The target is an HTH arsR-type domain-containing protein: MDAQQRNQLAALFHALADPTRLQILEHLKIGEHKVKDLTEHLGLAQSTVSAHLACLRDSELVSVRTQGRASMYSLNDSPQLEQVLSKAGELSRPGITAHHWNEQHPHAEAEK

The starting antibody Fv, numbered sequentially along each chain, is: VH: QVQLQQSGPRLVRPSQTLSLTCAISGDSITNYPAIWSWIRQSPSRGLEWLGRTFGGNWGHNDYAVSVKSRITVNPDTSRNQFTLQLNSVTPEDTALYYCARTERPSPRRKNRKFYWGQGTLVTVSS VL: QSALTQPASVSGSPGQSITISCTGTSSDIGVADYVSWYQQHPDKAPKVLLYEVSKRPSGVSSRFSGSKSGNTASLTISGLQAEDQADYHCSSSPKPFELVFGGGTKLTVL

Modelled complex:
């Protein structure tokens, strides 16, 4: 794996490394959503949901289209993403959730 | 060529658990983009969606609000099947039960495929 | 307690076109593109005729067409045939975790 491939893979995992973005992807598995629908289901401010959607869109995991005045977000069709998330779920046993003790500054510790 | 074969008891006593199995042939329960569902039908209520699973693929199960406290849908990847468990049944749970395979929608796929099991009439009575 | 309203029955003669309506709220039908139609013959499982308002699965005749206007989705059957006599159901997925059905429509071919 060359340096460009490593950077691209890291960017993908960065986009996935957020519980809210994973929840958004789960909602989008069964159909398109307006931003408003996602804010209602997640109990989050619209600006917060829109920022997460922008992150997912910039990583090409979701797409947006206009229907009337609404922006409709959909999950890009990716059997590969399904396999990655399914295998990551198998890897992420209950003990892994206890490793989020550094949720405030995870990268600061890795750089030490 | 996908076939869904249902099995399970046809008579269940009130307060017991209704348990049905849907065996899959011609497809894998883990195949993208399949969604595996249970639906029931009665003369008084018509068609009712009960819940869905992604068959062990990433994603949480979803259940209808009306049964959410009593229902579990369990995929079994080793046997290529999924089950319905409905606890604490009453005569109002008497219905024709179907399992179904649907596909999640996608802007790029233009031909979604749909398959239904043969139906299992379950009677809840003493 | 169907969330979607369909007429209880509709009839037509061979060769005619008929339309079956499915009416909900703006949150059920008006904003949602996930409306499906099902045909059910006696003692058989439902068969999907249309999904996403107007899309046909492979093997479904082009005599079946669908549309949506406002809070009403419509199934149109053109060139009515005797074998079209069946029950017809609509469904909508207005929210990702919900699937709701209409009460069903019995089509009689005279």
């Amino acid at each position: 794996m060359d340096a460009q491939q490593r950077n691209q893979l890291a960017a993908l995992f960065h986009a996935l490394a957020d519980p809210t973005r994973l929840q958004i992807l789960e909602h989008l598995k069964i159909g398109e959503h307006k931003v408003k629908d996602l804010t209602e289901h997640l109990g989050l401010a619209q600006s917060t949901v829109s920022a997460h959607l922008a992150c997912l869109r910039d990583s090409e995991l979701v797409s947006v289209r206009t229907q009337g005045r609404a922006s409709m977000y959909s999950l890009n069709d990716s059997p590969q993403l399904e396999q990655v998330l399914s295998k990551a779920g198998e890897l992420s046993r209950p003990g892994i959730t206890a490793h989020h003790w550094n949720e405030q500054h995870p990268h600061a510790e890795a750089e030490k | 060529q996908v076939q869904l074969q249902q099995s399970g008891p046809r008579l269940v006593r009130p307060s017991q658990t209704l348990s049905l199995t849907c065996a899959i042939s011609g497809d894998s329960i883990t195949n993208y983009p399949a969604i595996w569902s249970w639906i029931r039908q009665s003369p008084s209520r018509g068609l009712e969606w009960l819940g869905r699973t992604f068959g062990g693929n990433w994603g949480h199960n979803d259940y209808a609000v009306s049964v959410k406290s009593r229902i579990t849908v369990n995929p079994d990847t080793s046997r290529n099947q999924f089950t319905l468990q409905l606890n604490s049944v009453t005569p109002e749970d008497t219905a024709l039960y179907y399992c179904a395979r649907t596909e999640r929608p996608s802007p790029r796929r233009k031909n979604r495929k749909f398959y239904w099991g043969q139906g299992t009439l379950v009677t809840v009575s003493s | 307690q169907s969330a979607l309203t369909q007429p209880a029955s509709v009839s037509g003669s061979p060769g005619q076109s008929i339309t079956i309506s499915c009416t909900g709220t703006s949150s059920d039908i008006g904003v949602a593109d996930y409306v499906s139609w099902y045909q059910q013959h006696p003692d058989k499982a439902p068969k999907v005729l249309l999904y996403e308002v107007s899309k046909r699965p492979s093997g479904v005749s082009s005599r079946f067409s669908g549309s949506k206007s406002g809070n009403t989705a419509s199934l149109t059957i053109s060139g009515l045939q005797a074998e079209d006599q069946a029950d017809y159901h609509c469904s909508s997925s207005p929210k990702p975790f919900e699937l709701v059905f209409g009460g069903g429509t019995k089509l009689t071919v005279l």

Every structure and every effect on binding described here is a computer prediction, not a measurement.

## Mutant 1: VL V31D

VL Val31, in CDR-L1, only grazes target Lys34. Replacing it with aspartate is predicted to improve binding, and the change is carried forward. The aspartate makes no stable contact, although VH Trp58 now reaches target Leu22. A negative charge near the lysine may help, but the local contacts do not explain the gain.

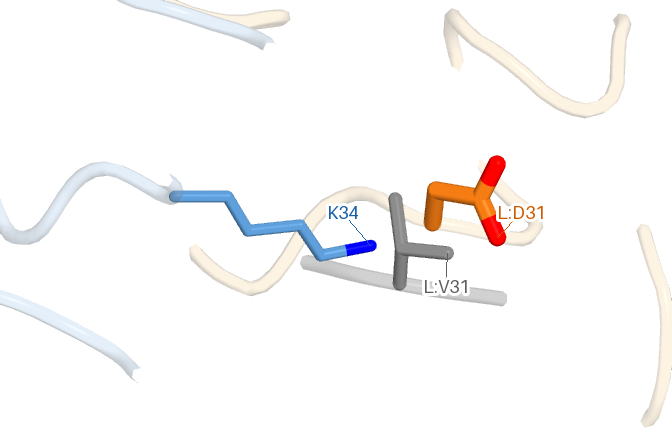
VL V31D beside target Lys34, with the old side chain in gray, the new one in orange and the target in blue. In every panel, a dashed line is a polar contact in that particular model; the text goes by what most predictions agree on, which may be fewer bonds.

## Mutant 2: VH H60K

VH His60, in CDR-H2, hydrogen-bonds to target Glu26. With lysine here, predicted binding is about the same as for the best design so far, so histidine stays. The lysine bonds to Glu26 through its backbone, which suggests that this contact does not require a histidine ring.

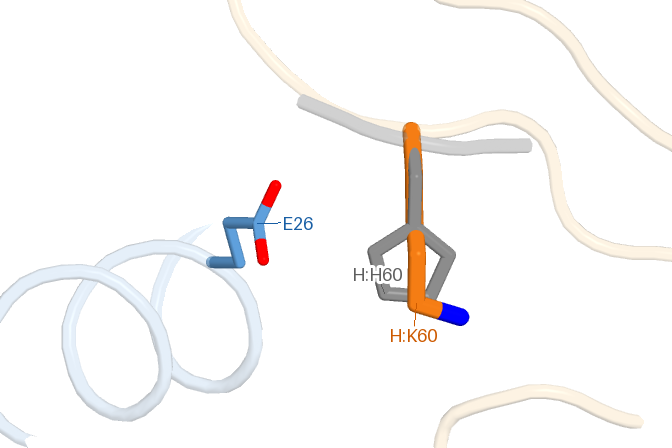
VH H60K beside target Glu26.

## Mutant 3: VL D33E

VL Asp33, in CDR-L1, lies close to another negative charge, target Glu32. Lengthening it to glutamate leaves predicted binding essentially unchanged, and the change is not kept. Glutamate gains a salt bridge to target Arg65 and a hydrogen bond to target Gln67, but remains near Glu32. The cost of ordering a longer side chain may offset the new bonds.

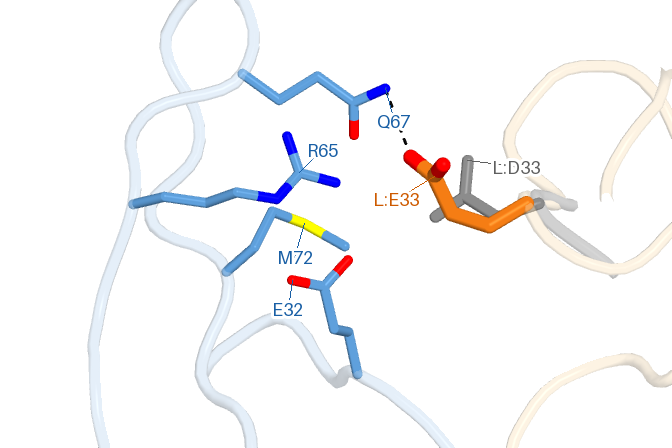
VL D33E with target Glu32, Arg65, Gln67 and Met72.

## Mutant 4: VH W58I

VH Trp58, in CDR-H2, rests against the target's helical residues Leu22, Leu25, Glu26, Lys29, Leu85 and Ser86, and its backbone hydrogen-bonds to Lys29 and Ser86. Isoleucine is predicted to impair binding severely and is dropped. The mutant cannot be placed reliably on the target, so its contacts are unknown. Isoleucine is hydrophobic too, but probably too small to cover the same surface.

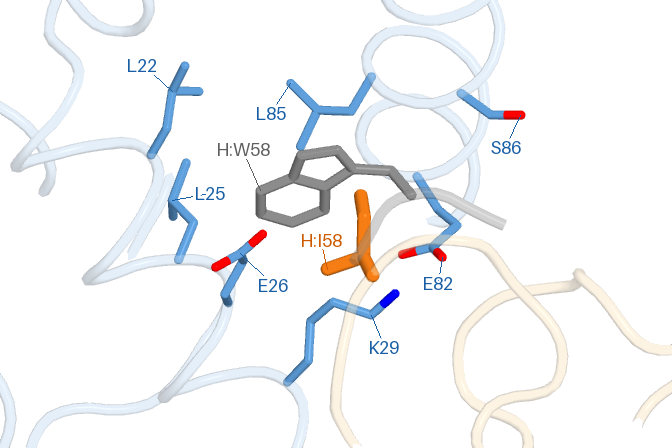
VH W58I among target Leu22, Leu25, Glu26, Lys29, Leu85 and Ser86.

## Mutant 5: VL A32Y

VL Ala32, in CDR-L1, has no lasting contact with the target. Tyrosine here is predicted to improve binding, and this mutant becomes the best design so far.

The ring lies against target His33, Lys34, Asp37 and Met72, and the tyrosine hydrogen-bonds to Asp37 and the backbone of Lys34. Neighboring VL Asp31 now touches Lys34 too, while some contacts elsewhere disappear, including the bond from VH His60 to target Glu26. The likely benefit is that a broad ring with a polar tip fills a partly polar patch that alanine could not reach.

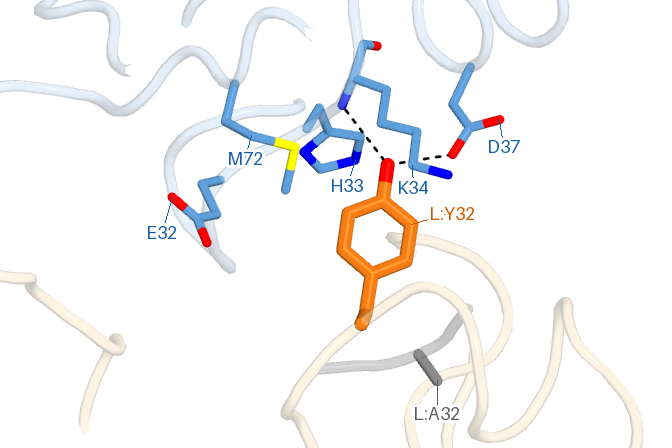
VL A32Y with target His33, Lys34, Asp37 and Met72.

## Mutant 6: VL Y32S

Serine now replaces VL Tyr32, which touches target His33, Lys34, Asp37 and Met72. This is predicted to impair binding greatly, so tyrosine stays. No dependable model of the complex emerges. Serine retains a hydroxyl, but presumably lacks the reach and packing surface that the ring provides.

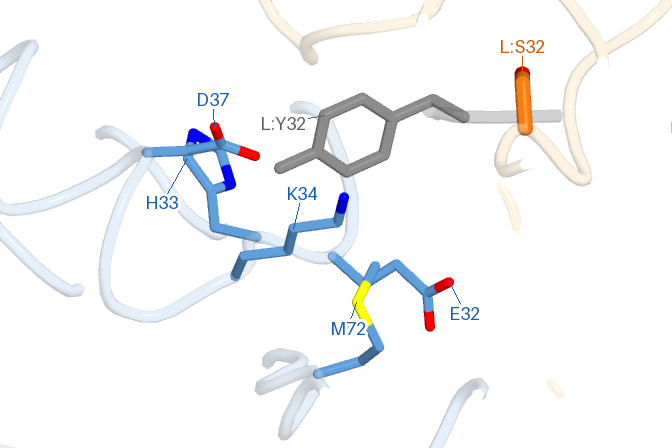
VL Y32S with target His33, Lys34, Asp37 and Met72.

## Mutant 7: VH Y32R

On the other chain, VH Tyr32 in CDR-H1 hydrogen-bonds to target Asp77 and leans on target Ser78, Pro79 and Glu82. Arginine is predicted to impair binding and is not adopted.

It forms salt bridges with Asp77 and Glu82 and still touches Pro79, but VH Ser106 and VH Arg109 lose their own bonds to Asp77. A positive charge looks well suited to this acidic patch, yet it may simply displace partners that were already there.

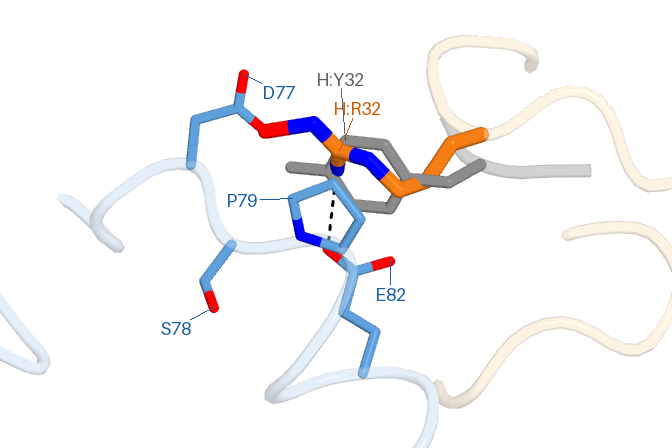
VH Y32R with target Asp77, Ser78, Pro79 and Glu82.

## Mutant 8: VL Y32T

Back in CDR-L1, threonine replaces the VL Tyr32 that bonds to target Asp37 and the target's Lys34 backbone. Binding is predicted to be strongly impaired, and the change is discarded. Threonine holds no steady contact, and VL Asp31 loses touch with target Lys34. As with alanine and serine, a short side chain seems unable to span the gap.

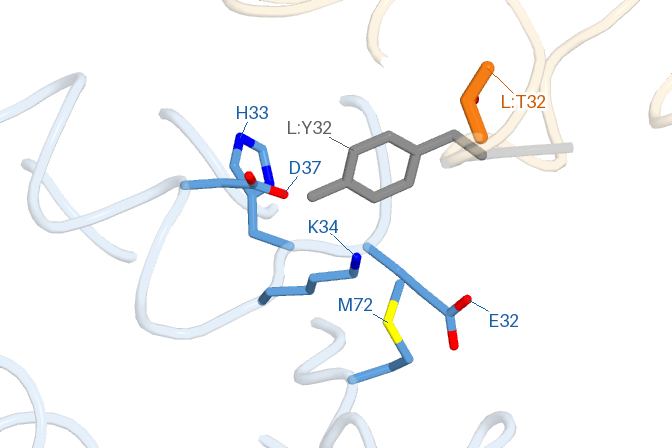
VL Y32T with target His33, Lys34, Asp37 and Met72.

## Mutant 9: VH Y32K

Lysine takes the place of VH Tyr32, next to target Asp77, Ser78, Pro79 and Glu82. It is predicted to impair binding severely, so tyrosine is retained. Lysine touches only Glu82, and the salt bridge from VH Arg109 to target Asp77 is lost again. Both basic replacements suggest that charge cannot substitute for the tyrosine's fit.

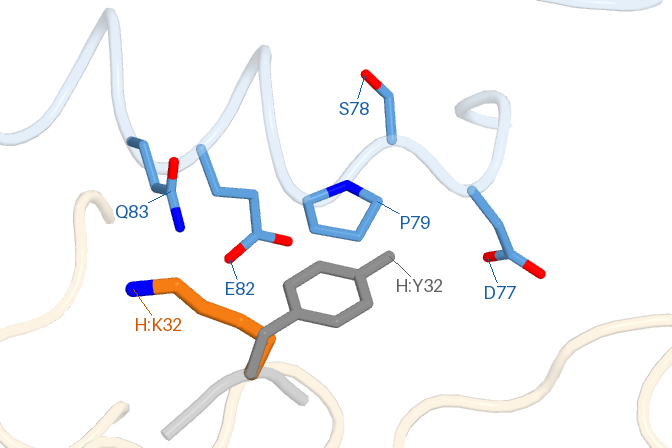
VH Y32K with target Asp77, Ser78, Pro79 and Glu82.

## Mutant 10: VH W58I

This change returns in a design that now carries VL Tyr32. Here VH Trp58 contacts target Leu25, Lys29, Leu85 and Ser86, with a backbone hydrogen bond to Lys29. Isoleucine is again predicted to impair binding and is set aside. It keeps only the contact with Leu85, supporting the idea that this site needs the breadth of an indole ring.

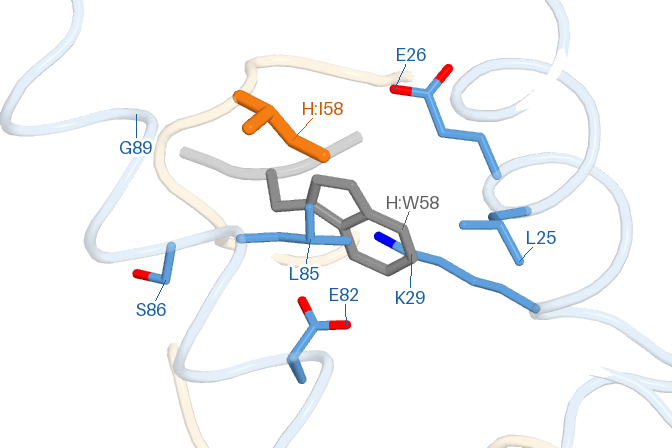
VH W58I among target Leu25, Lys29, Leu85 and Ser86.

## Mutant 11: VH G59E

VH Gly59, in CDR-H2, lightly brushes target Glu26 and Lys29. Glutamate is predicted to impair binding, so glycine remains. The new side chain finds no stable partner, and adjacent VH Trp58 loses its contact with target Leu25 and its backbone bond to target Lys29. The loop may depend on glycine's small size or backbone freedom to seat the tryptophan.

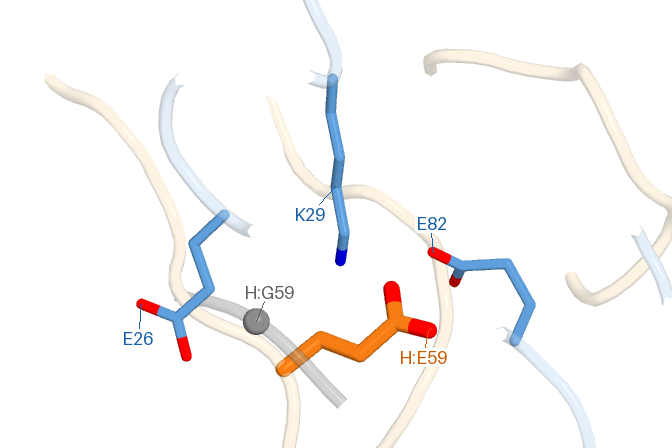
VH G59E with target Glu26, Lys29 and Glu82.

## Mutant 12: VH P105A

VH Pro105, in CDR-H3, sits against target Ile30. Alanine is predicted to improve binding and joins the best design so far.

Its backbone now hydrogen-bonds to the backbone of Ile30. Proline has no amide hydrogen and restricts the chain, so removing its ring plausibly allows this pairing. Contacts in CDR-L3 also shift: VL Lys95 settles against target Asp37 and Glu40, while VL Pro96 leaves target His41 and VL Phe97 leaves target His27.

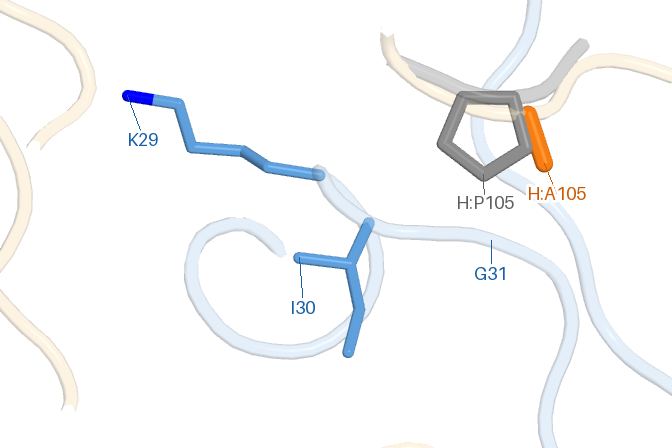
VH P105A with target Lys29, Ile30 and Gly31.

## Mutant 13: VH G59V

Valine replaces VH Gly59, which still only skims target Glu26 and Lys29. The change is predicted to impair binding and is not kept. Valine packs against both residues, but VH Trp58 again loses its backbone bond to Lys29. Because a charged and a hydrophobic side chain share this effect, a disturbed loop shape is a plausible cause.

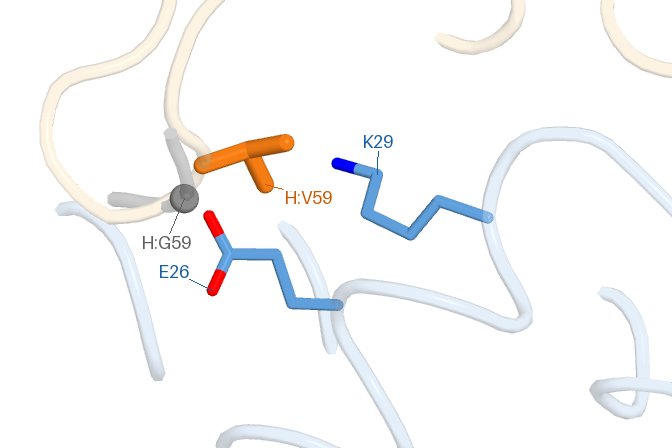
VH G59V with target Glu26 and Lys29.

## Mutant 14: VL F97N

VL Phe97, in CDR-L3, packs against target His41. Asparagine is predicted to impair binding sharply, and phenylalanine stays. The asparagine hydrogen-bonds to His41, but VL Lys95 loses its salt bridge to target Glu40 and its backbone bond to His41. The aromatic ring probably supplies packing and supports the loop in a way that a small amide cannot.

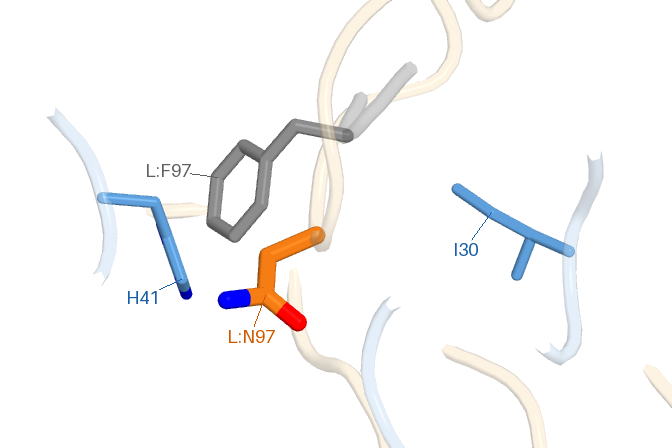
VL F97N with target Ile30 and His41.

## Mutant 15: VL K95T

VL Lys95, also in CDR-L3, lies along target Asp37 and Glu40, forms a salt bridge with Glu40, and bonds through its backbone to target His41. With threonine, binding is predicted to be impaired, so lysine is kept. Threonine touches only His41, and VL Pro96 loses its backbone bond to target His33. This acidic helix face appears to favor a long, positive side chain.

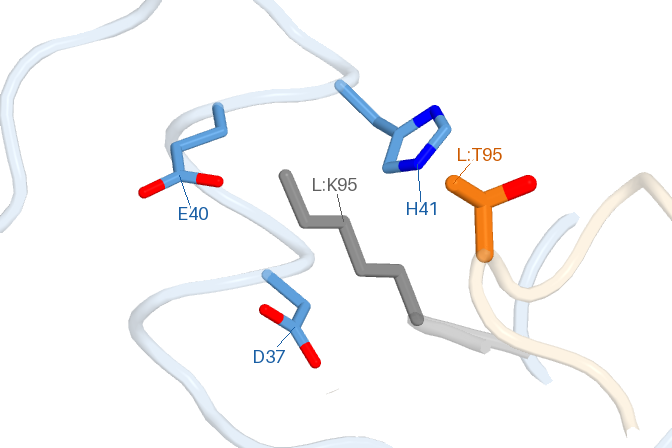
VL K95T with target Asp37, Glu40 and His41.

## What this target wants from a binder

The best design overall combines VL V31D, VL A32Y and VH P105A, which together are predicted to improve binding greatly over the start.

Its sequence is: VH: QVQLQQSGPRLVRPSQTLSLTCAISGDSITNYPAIWSWIRQSPSRGLEWLGRTFGGNWGHNDYAVSVKSRITVNPDTSRNQFTLQLNSVTPEDTALYYCARTERASPRRKNRKFYWGQGTLVTVSS VL: QSALTQPASVSGSPGQSITISCTGTSSDIGDYDYVSWYQQHPDKAPKVLLYEVSKRPSGVSSRFSGSKSGNTASLTISGLQAEDQADYHCSSSPKPFELVFGGGTKLTVL

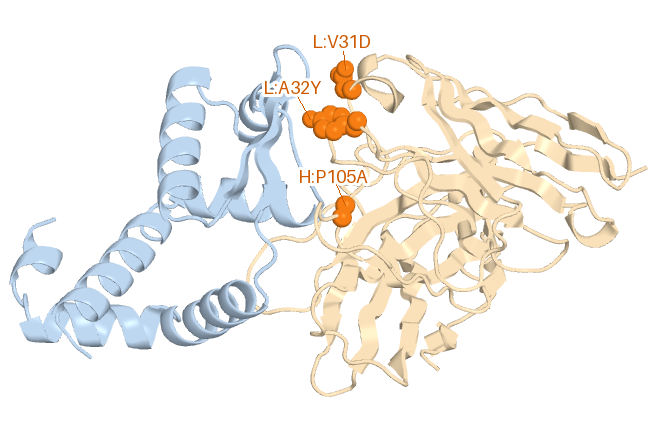
The whole final complex, with the target in pale blue, the binder in pale orange and the side chains that differ from the start as orange spheres.

The predictions favor an interface carried by aromatic side chains. VH Trp58 covers the helical surface around target Leu25 and Leu85, and VL Phe97 meets target His41. Tyrosine suits the sites that offer both packing and hydrogen bonds: VL Tyr32 at target Lys34 and Asp37, and VH Tyr32 at target Asp77 and Pro79.

Around these rings, the models favor a positive VL Lys95 opposite target Glu40 and a negative VL Asp31, which forms a salt bridge with target Lys34 in the final complex. They also favor residues that permit backbone hydrogen bonds: glycine at VH 59, beside the tryptophan, and alanine over proline at VH 105.

The predictions argue against shrinking the aromatic residues, adding a side chain at VH 59, or placing a basic residue at VH 32. A new salt bridge or hydrogen bond need not improve predicted binding, especially when neighboring residues lose theirs.